Side-chain swaps in a minibinder against a DUF5071 protein

The target is a DUF5071 domain-containing protein from Flavobacterium.

Target sequence: MRNELQNIFDLIPKEKGDYKRAKNLKNYNVAELKPIIPNLLEWIQDMNWPISGIVAEYLVDNFIEIENEIYPILITVDHIWKWNVINIFKDLIVDEKNIEIIKRIAKNPTEMEKSEELDLLCKEVVEKRKW

Starting minibinder: NEVIEFLKELIEIFKNKPPEELEKIFIEILEELIEELKKYDPDDDDVKGLESQLKFKKKYGSYPKDSERLQKAFLEILKELLKKYEKKEKEEKQ

Predicted structure:
Amino acid sequence: MRNELQNIFDLIPKEKGDYKRAKNLKNYNVAELKPIIPNLLEWIQDMNWPISGIVAEYLVDNFIEIENEIYPILITVDHIWKWNVINIFKDLIVDEKNIEIIKRIAKNPTEMEKSEELDLLCKEVVEKRKW
Amino acid sequence: NEVIEFLKELIEIFKNKPPEELEKIFIEILEELIEELKKYDPDDDDVKGLESQLKFKKKYGSYPKDSERLQKAFLEILKELLKKYEKKEKEEKQ
């Protein structure tokens, strides 16, 4: 137990340029990484960070197993993180709780959601997915 | 040495141009940087990371108000690359 928790948490990239850890994620089945998926999702808060694309690619490839972890992000006030999550996973989202949030933003955005163009993104997603 | 001078040139560009202008030319700059670094070491992890960034940006685009974050993040990347190649140059002279 203790050793496995240390090993799993050691797989989280330590810094924005930690390409080695980011690339190594592909060597693990997502079931093994479930406890650190929230930490991996933090790496897509800003897609300009050097490793964010590598981490995002792993999450996309395993999205069926990790979709439940995006709900807390979709209800956060961090609208850039929310924008990135919606944009990256738009073709993969199937959970009704997540769909309802995206539909609400598309139809009834807050002023902050409008100013960050979340409403435009969500309208595009609703139209494309025919929700 | 040529990589070092190229990196210094890119750092000056990214420090001195408005973020919105940098965003418009970012893909071209990233492609040029990758090409120059591959002349030195095509299997380098930094090169592969930049290629992933290029692929991702072309496929997904970016958050529309992202130009200042792009500027800041890429300057950090360039400065770390410069330190790496300056260290390599000193080690080669010894």

All structures and binding outcomes described here come from computation, and none from experiment.

The first variant, Pro64Phe, replaces a binder loop proline that rests against the target's Trp83 and Glu117. Predicted binding is greatly reduced. The variant has no reliable placement on the target, so its contacts cannot be read. Proline may hold the loop in shape, or phenylalanine may be too large for the site.

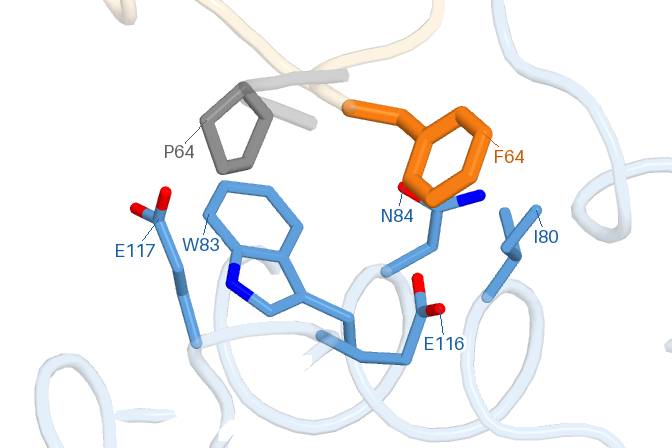
Pro64Phe laid onto the earlier pose near target Trp83 and Glu117, with the old side chain gray, the new one orange and target residues blue. Throughout, dashed lines are the polar contacts of just the one model drawn; the text follows the consensus of the predictions, so the two can differ.

Ser62Val/Lys65Phe changes the same loop, where Ser62 grazes the target's Trp83 and Lys65 hydrogen-bonds to the backbone of its Ser115. This variant ranks far lower than the starting design. Val62 finds no consistent partner, while Phe65 lies against target Glu116 and Glu117. Trading a positive hydrogen-bond donor for a nonpolar ring seems unfavorable beside these acids, although the valine may share the blame.

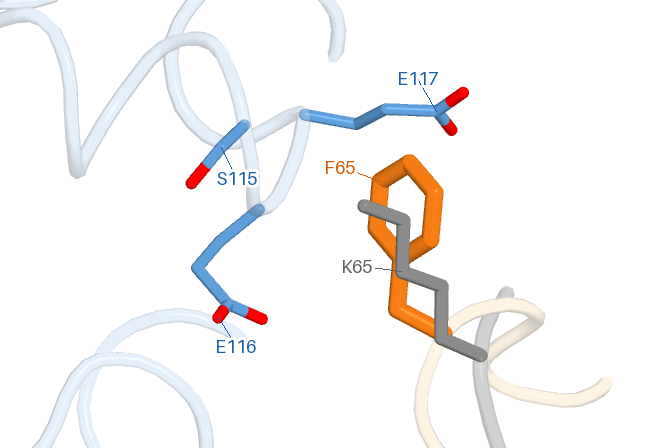
Lys65Phe beside target Ser115, Glu116 and Glu117.

In the binder's fourth helix, Leu70Thr shortens a side chain that leans on the target's Asn48. Predicted binding is essentially unchanged, and leucine stays. The threonine hydrogen-bonds to the same asparagine, which perhaps just repays the lost packing.

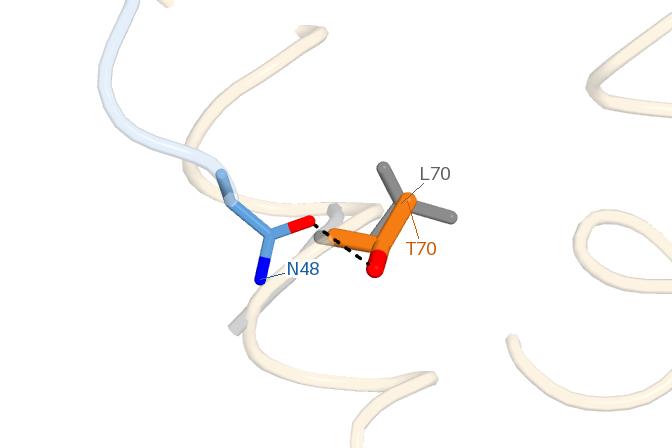
Leu70Thr next to target Asn48.

Phe56Leu/Lys57Glu alters neighbors in the third helix. Phe56 sits among the target's Met47, Gly53, Ala56 and Ile88, and Lys57 hydrogen-bonds to its Asn48. The pair is predicted to bind far worse, and no dependable pose emerges. Leucine may fit the hydrophobic patch poorly, or the charge reversal may be unwelcome on a target face with several acidic residues. This variant cannot separate the two.

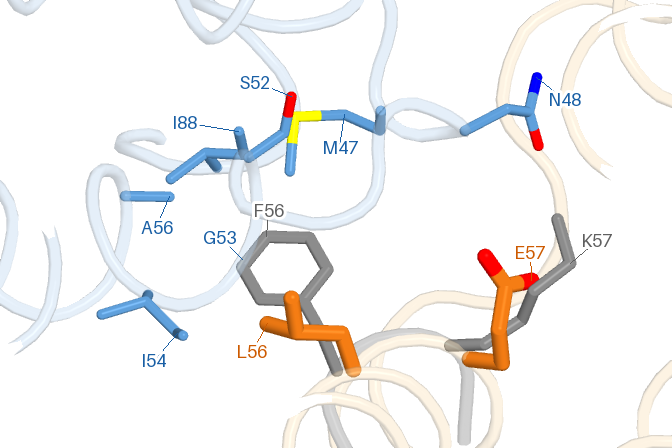
Phe56Leu/Lys57Glu laid onto the earlier pose near target Met47, Asn48, Gly53, Ala56 and Ile88.

Gln53Val replaces a third-helix glutamine in marginal contact with the target's Asn48. The swap is expected to hurt. Val53 meets target Pro50, and binder Ala73 gains contact with target Trp49, so the contacts do not explain the decline. Valine's poorer fit to a helical backbone is one possibility.

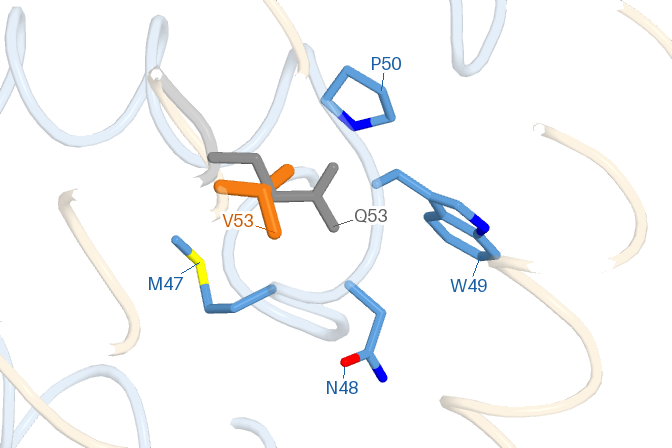
Gln53Val beside target Met47, Asn48, Trp49 and Pro50.

Earlier in that helix, Lys48Thr removes a lysine that only brushes the target's Lys23. The variant ranks higher and becomes the best design so far. Thr48 settles against Lys23, and binder Ser52 gains a hydrogen bond to the backbone of target Ile54. A short, neutral side chain probably lets the helix approach without repulsion between positive charges.

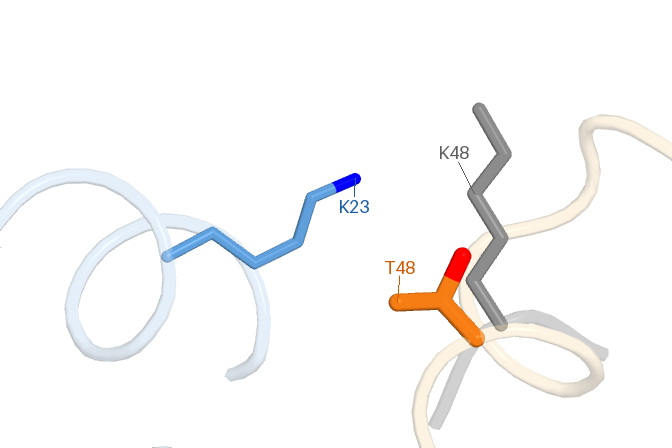
Lys48Thr next to target Lys23.

On this background, Asp46Met replaces a binder aspartate that hardly reaches the target's Tyr19. Predicted binding is improved, and the swap is carried forward with Thr48. Met46 lies against the tyrosine, while binder Asp45 and Leu50 gain packing with target Lys23 and Pro50, respectively. Flexible, nonpolar methionine is likely a better partner for an aromatic ring than a carboxylate is.

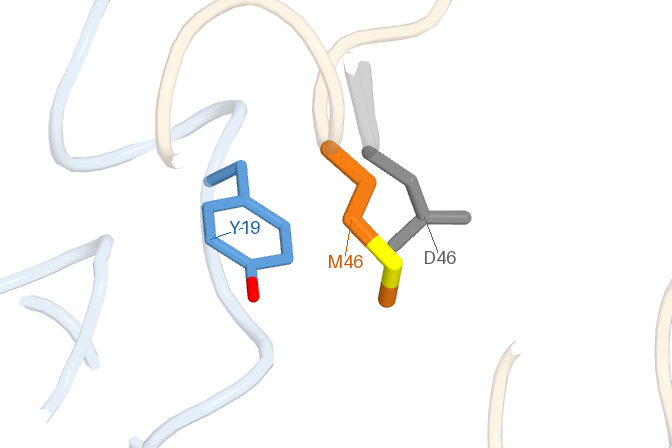
Asp46Met next to target Tyr19.

Leu50Met then changes the binder leucine touching the target's Pro50. It ranks about level with the best design so far and is not kept. Met50 has no lasting target contact, and binder Gln53 loses its contacts with target Asn48 and Pro50, which suggests that these interactions contribute little.

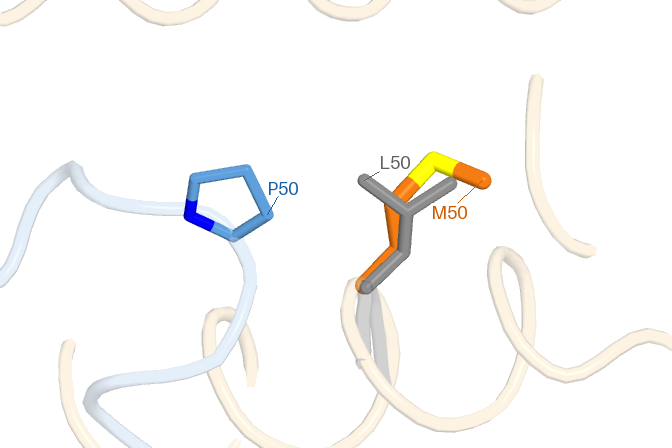
Leu50Met near target Pro50.

Ile77Glu puts a charge in the fourth helix, where isoleucine meets the target's Trp49 and Pro50. Predicted binding hardly moves, so Ile77 remains. The glutamate keeps only the proline contact, possibly using its carbon stem while its charged tip stays in water.

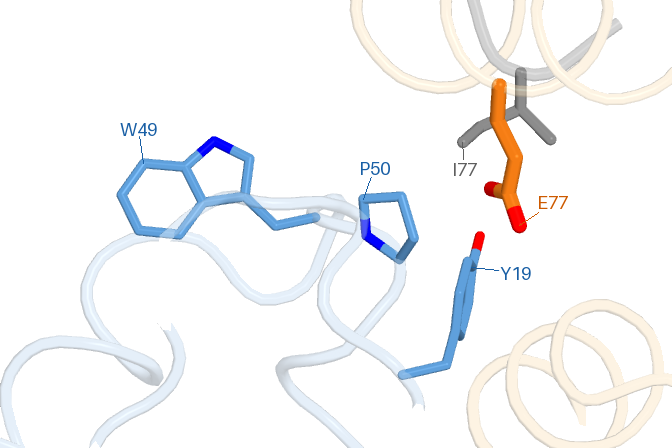
Ile77Glu near target Tyr19, Trp49 and Pro50.

Arg69Pro removes a fourth-helix arginine that forms a salt bridge with the target's Asp46, hydrogen-bonds to the backbone of its Gln45 and lies against its Ile80. The variant is predicted to bind about as well as before and is set aside. Pro69 only skims target Asp46 and Asn48. Since proline also tends to disturb helices, the contacts leave this tolerance unexplained, but the arginine appears dispensable.

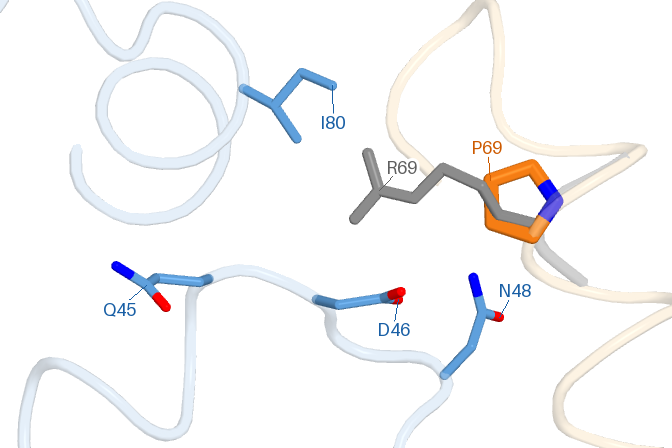
Arg69Pro near target Gln45, Asp46, Asn48 and Ile80.

Met46Tyr/Glu76Asn changes binder residues that contact the target's Tyr19 and Trp49, respectively. The pair is expected neither to help nor to hurt, and is not adopted. Tyr46 still rests on Tyr19, whereas Asn76 loses touch with the target. Unless the swaps offset each other, an aromatic ring serves about as well as methionine here.

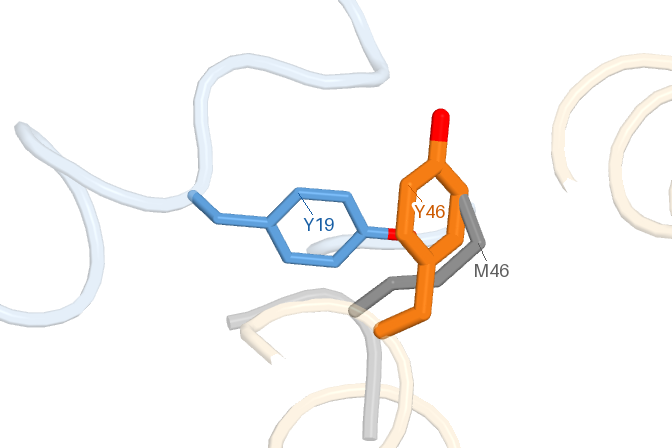
Met46Tyr next to target Tyr19.

Tyr60Ala trims a third-helix residue that lies against the target's Asn87 and Ile88 and hydrogen-bonds to Asn87 through its own backbone. The ranking is much the same, and tyrosine is retained. Ala60 makes only glancing contact with target Trp83 and Asn87, so the ring seems to add little.

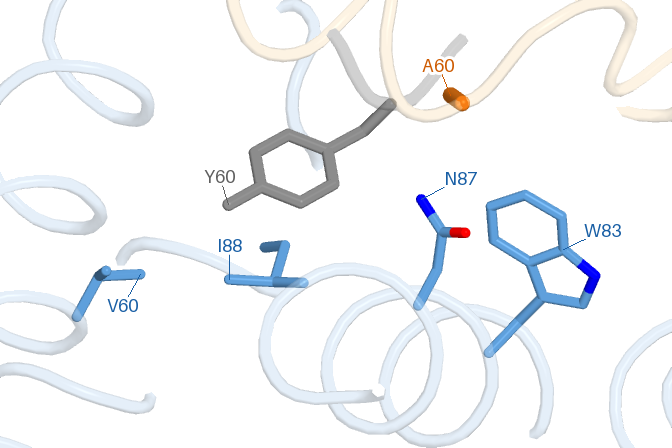
Tyr60Ala near target Val60, Trp83, Asn87 and Ile88.

Tyr60Arg puts a long, charged side chain in place of the same tyrosine beside target Asn87 and Ile88. Predicted binding is effectively unchanged, leaving the best design so far as it is. Arg60 preserves the backbone bond to Asn87 and the packing with Ile88, and adds a hydrogen bond to the Ile88 backbone. Together with the alanine result, this points to a permissive position.

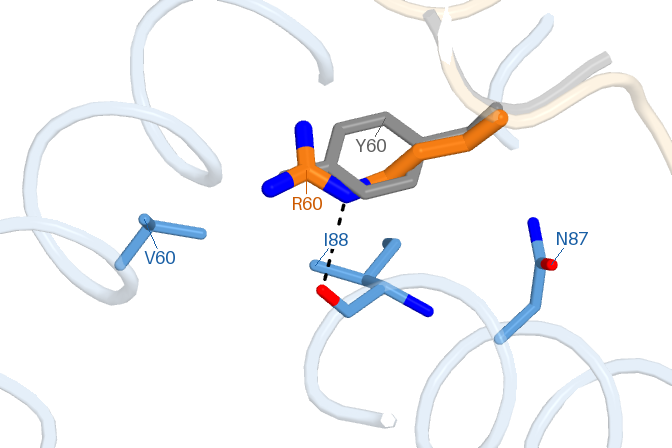
Tyr60Arg near target Val60, Asn87 and Ile88.

Lys57Asn/Arg69Lys replaces the binder's Lys57, now only lightly touching the target's Asn48, and the arginine that engages target Gln45, Asp46 and Ile80. This variant ranks lower. Asn57 has no persistent contact, Lys69 fails to keep the salt bridge, and binder Phe56 loses target Met47. Because proline is tolerated at position 69, suspicion falls on the loss of Lys57, although that swap is never tested alone.

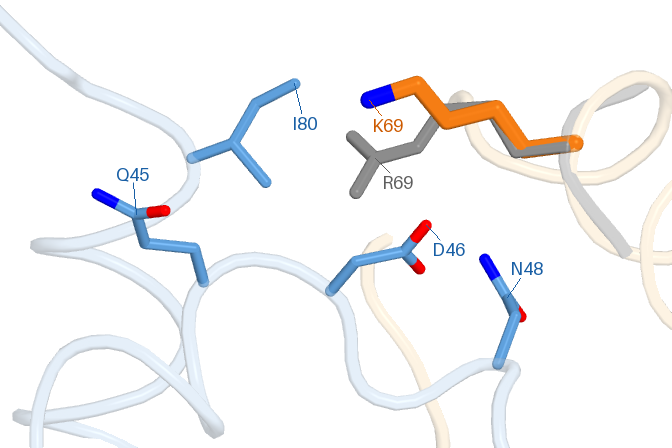
Arg69Lys near target Gln45, Asp46, Asn48 and Ile80.

Leu54Tyr/Phe56Ile changes a binder leucine with no regular target contact and the phenylalanine now nestled among target Met47, Gly53, Ala56, Glu57 and Ile88. The combination is predicted to bind better and becomes the best design so far. Tyr54 also stays clear of the target, while Ile56 keeps Gly53, Ala56 and Glu57, and binder Thr48 gains target Ile54. Isoleucine may seat the helix more snugly, or tyrosine may act within the binder, but neither can be credited alone. Position 56 evidently does not require a ring, which makes Lys57Glu more suspect in the earlier Phe56Leu/Lys57Glu variant.

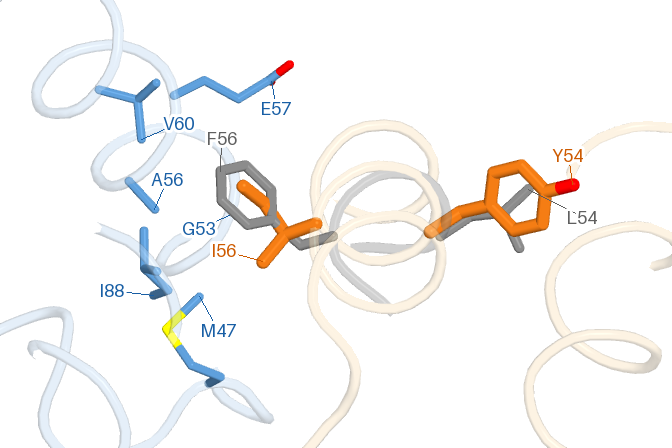
Leu54Tyr/Phe56Ile with target Met47, Gly53, Ala56, Glu57, Val60 and Ile88.

Ser52Trp enlarges a binder serine that lies against the target's Gly53 and Ile54 and hydrogen-bonds to its Glu57. Predicted binding falls sharply, and the swap is discarded. Trp52 touches the same residues but lacks the hydrogen bond. Binder Ile56 loses target Ala56 and Glu57, and binder Thr48 loses target Ile54, as though the bulky ring were wedging the helices apart.

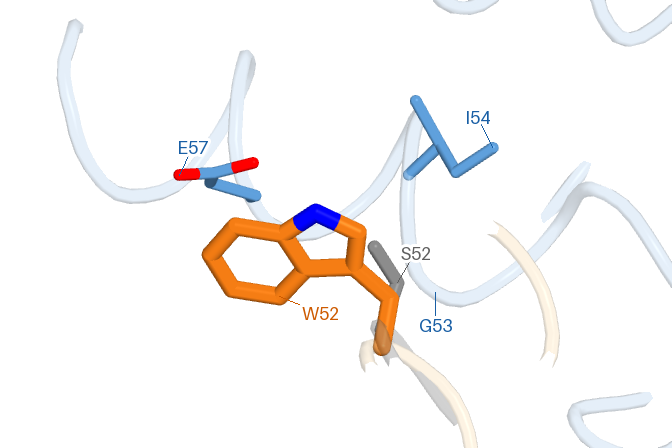
Ser52Trp against target Gly53, Ile54 and Glu57.

The best design overall carries Asp46Met/Lys48Thr/Leu54Tyr/Phe56Ile. It ranks far higher than the starting design, and its interface is predicted with confidence.

Final minibinder: NEVIEFLKELIEIFKNKPPEELEKIFIEILEELIEELKKYDPDDDMVTGLESQYKIKKKYGSYPKDSERLQKAFLEILKELLKKYEKKEKEEKQ

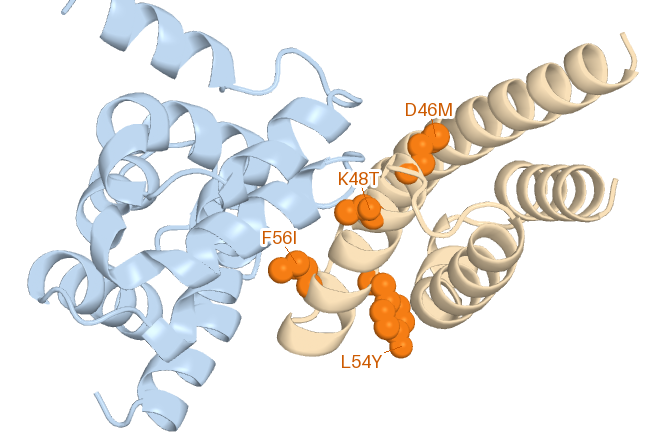
The final complex, with the target pale blue, the binder pale orange and side chains that differ from the start as orange spheres.

The predictions favor a binder whose third helix lies close along the target. They prefer a largely nonpolar side chain at binder position 46 against target Tyr19, and a short, neutral one at 48 beside target Lys23. A small polar residue suits position 52, next to target Gly53 and Glu57, and a hydrophobic residue fills 56, with isoleucine favored in the company of Tyr54. In the following loop, they support keeping Pro64 against target Trp83 and, less certainly, Lys65 near target Ser115. Gln53 and probably Lys57 are also worth preserving in the binder, near target Asn48.

Binder positions 50, 60, 69, 70 and 77 accept the single swaps tried without predicted gain, even when a hydrogen bond is added. The changes the predictions discourage are bulky rings at 52 and 64, valine at 53 and, on the evidence of paired swaps only, replacing the lysines at 57 and 65.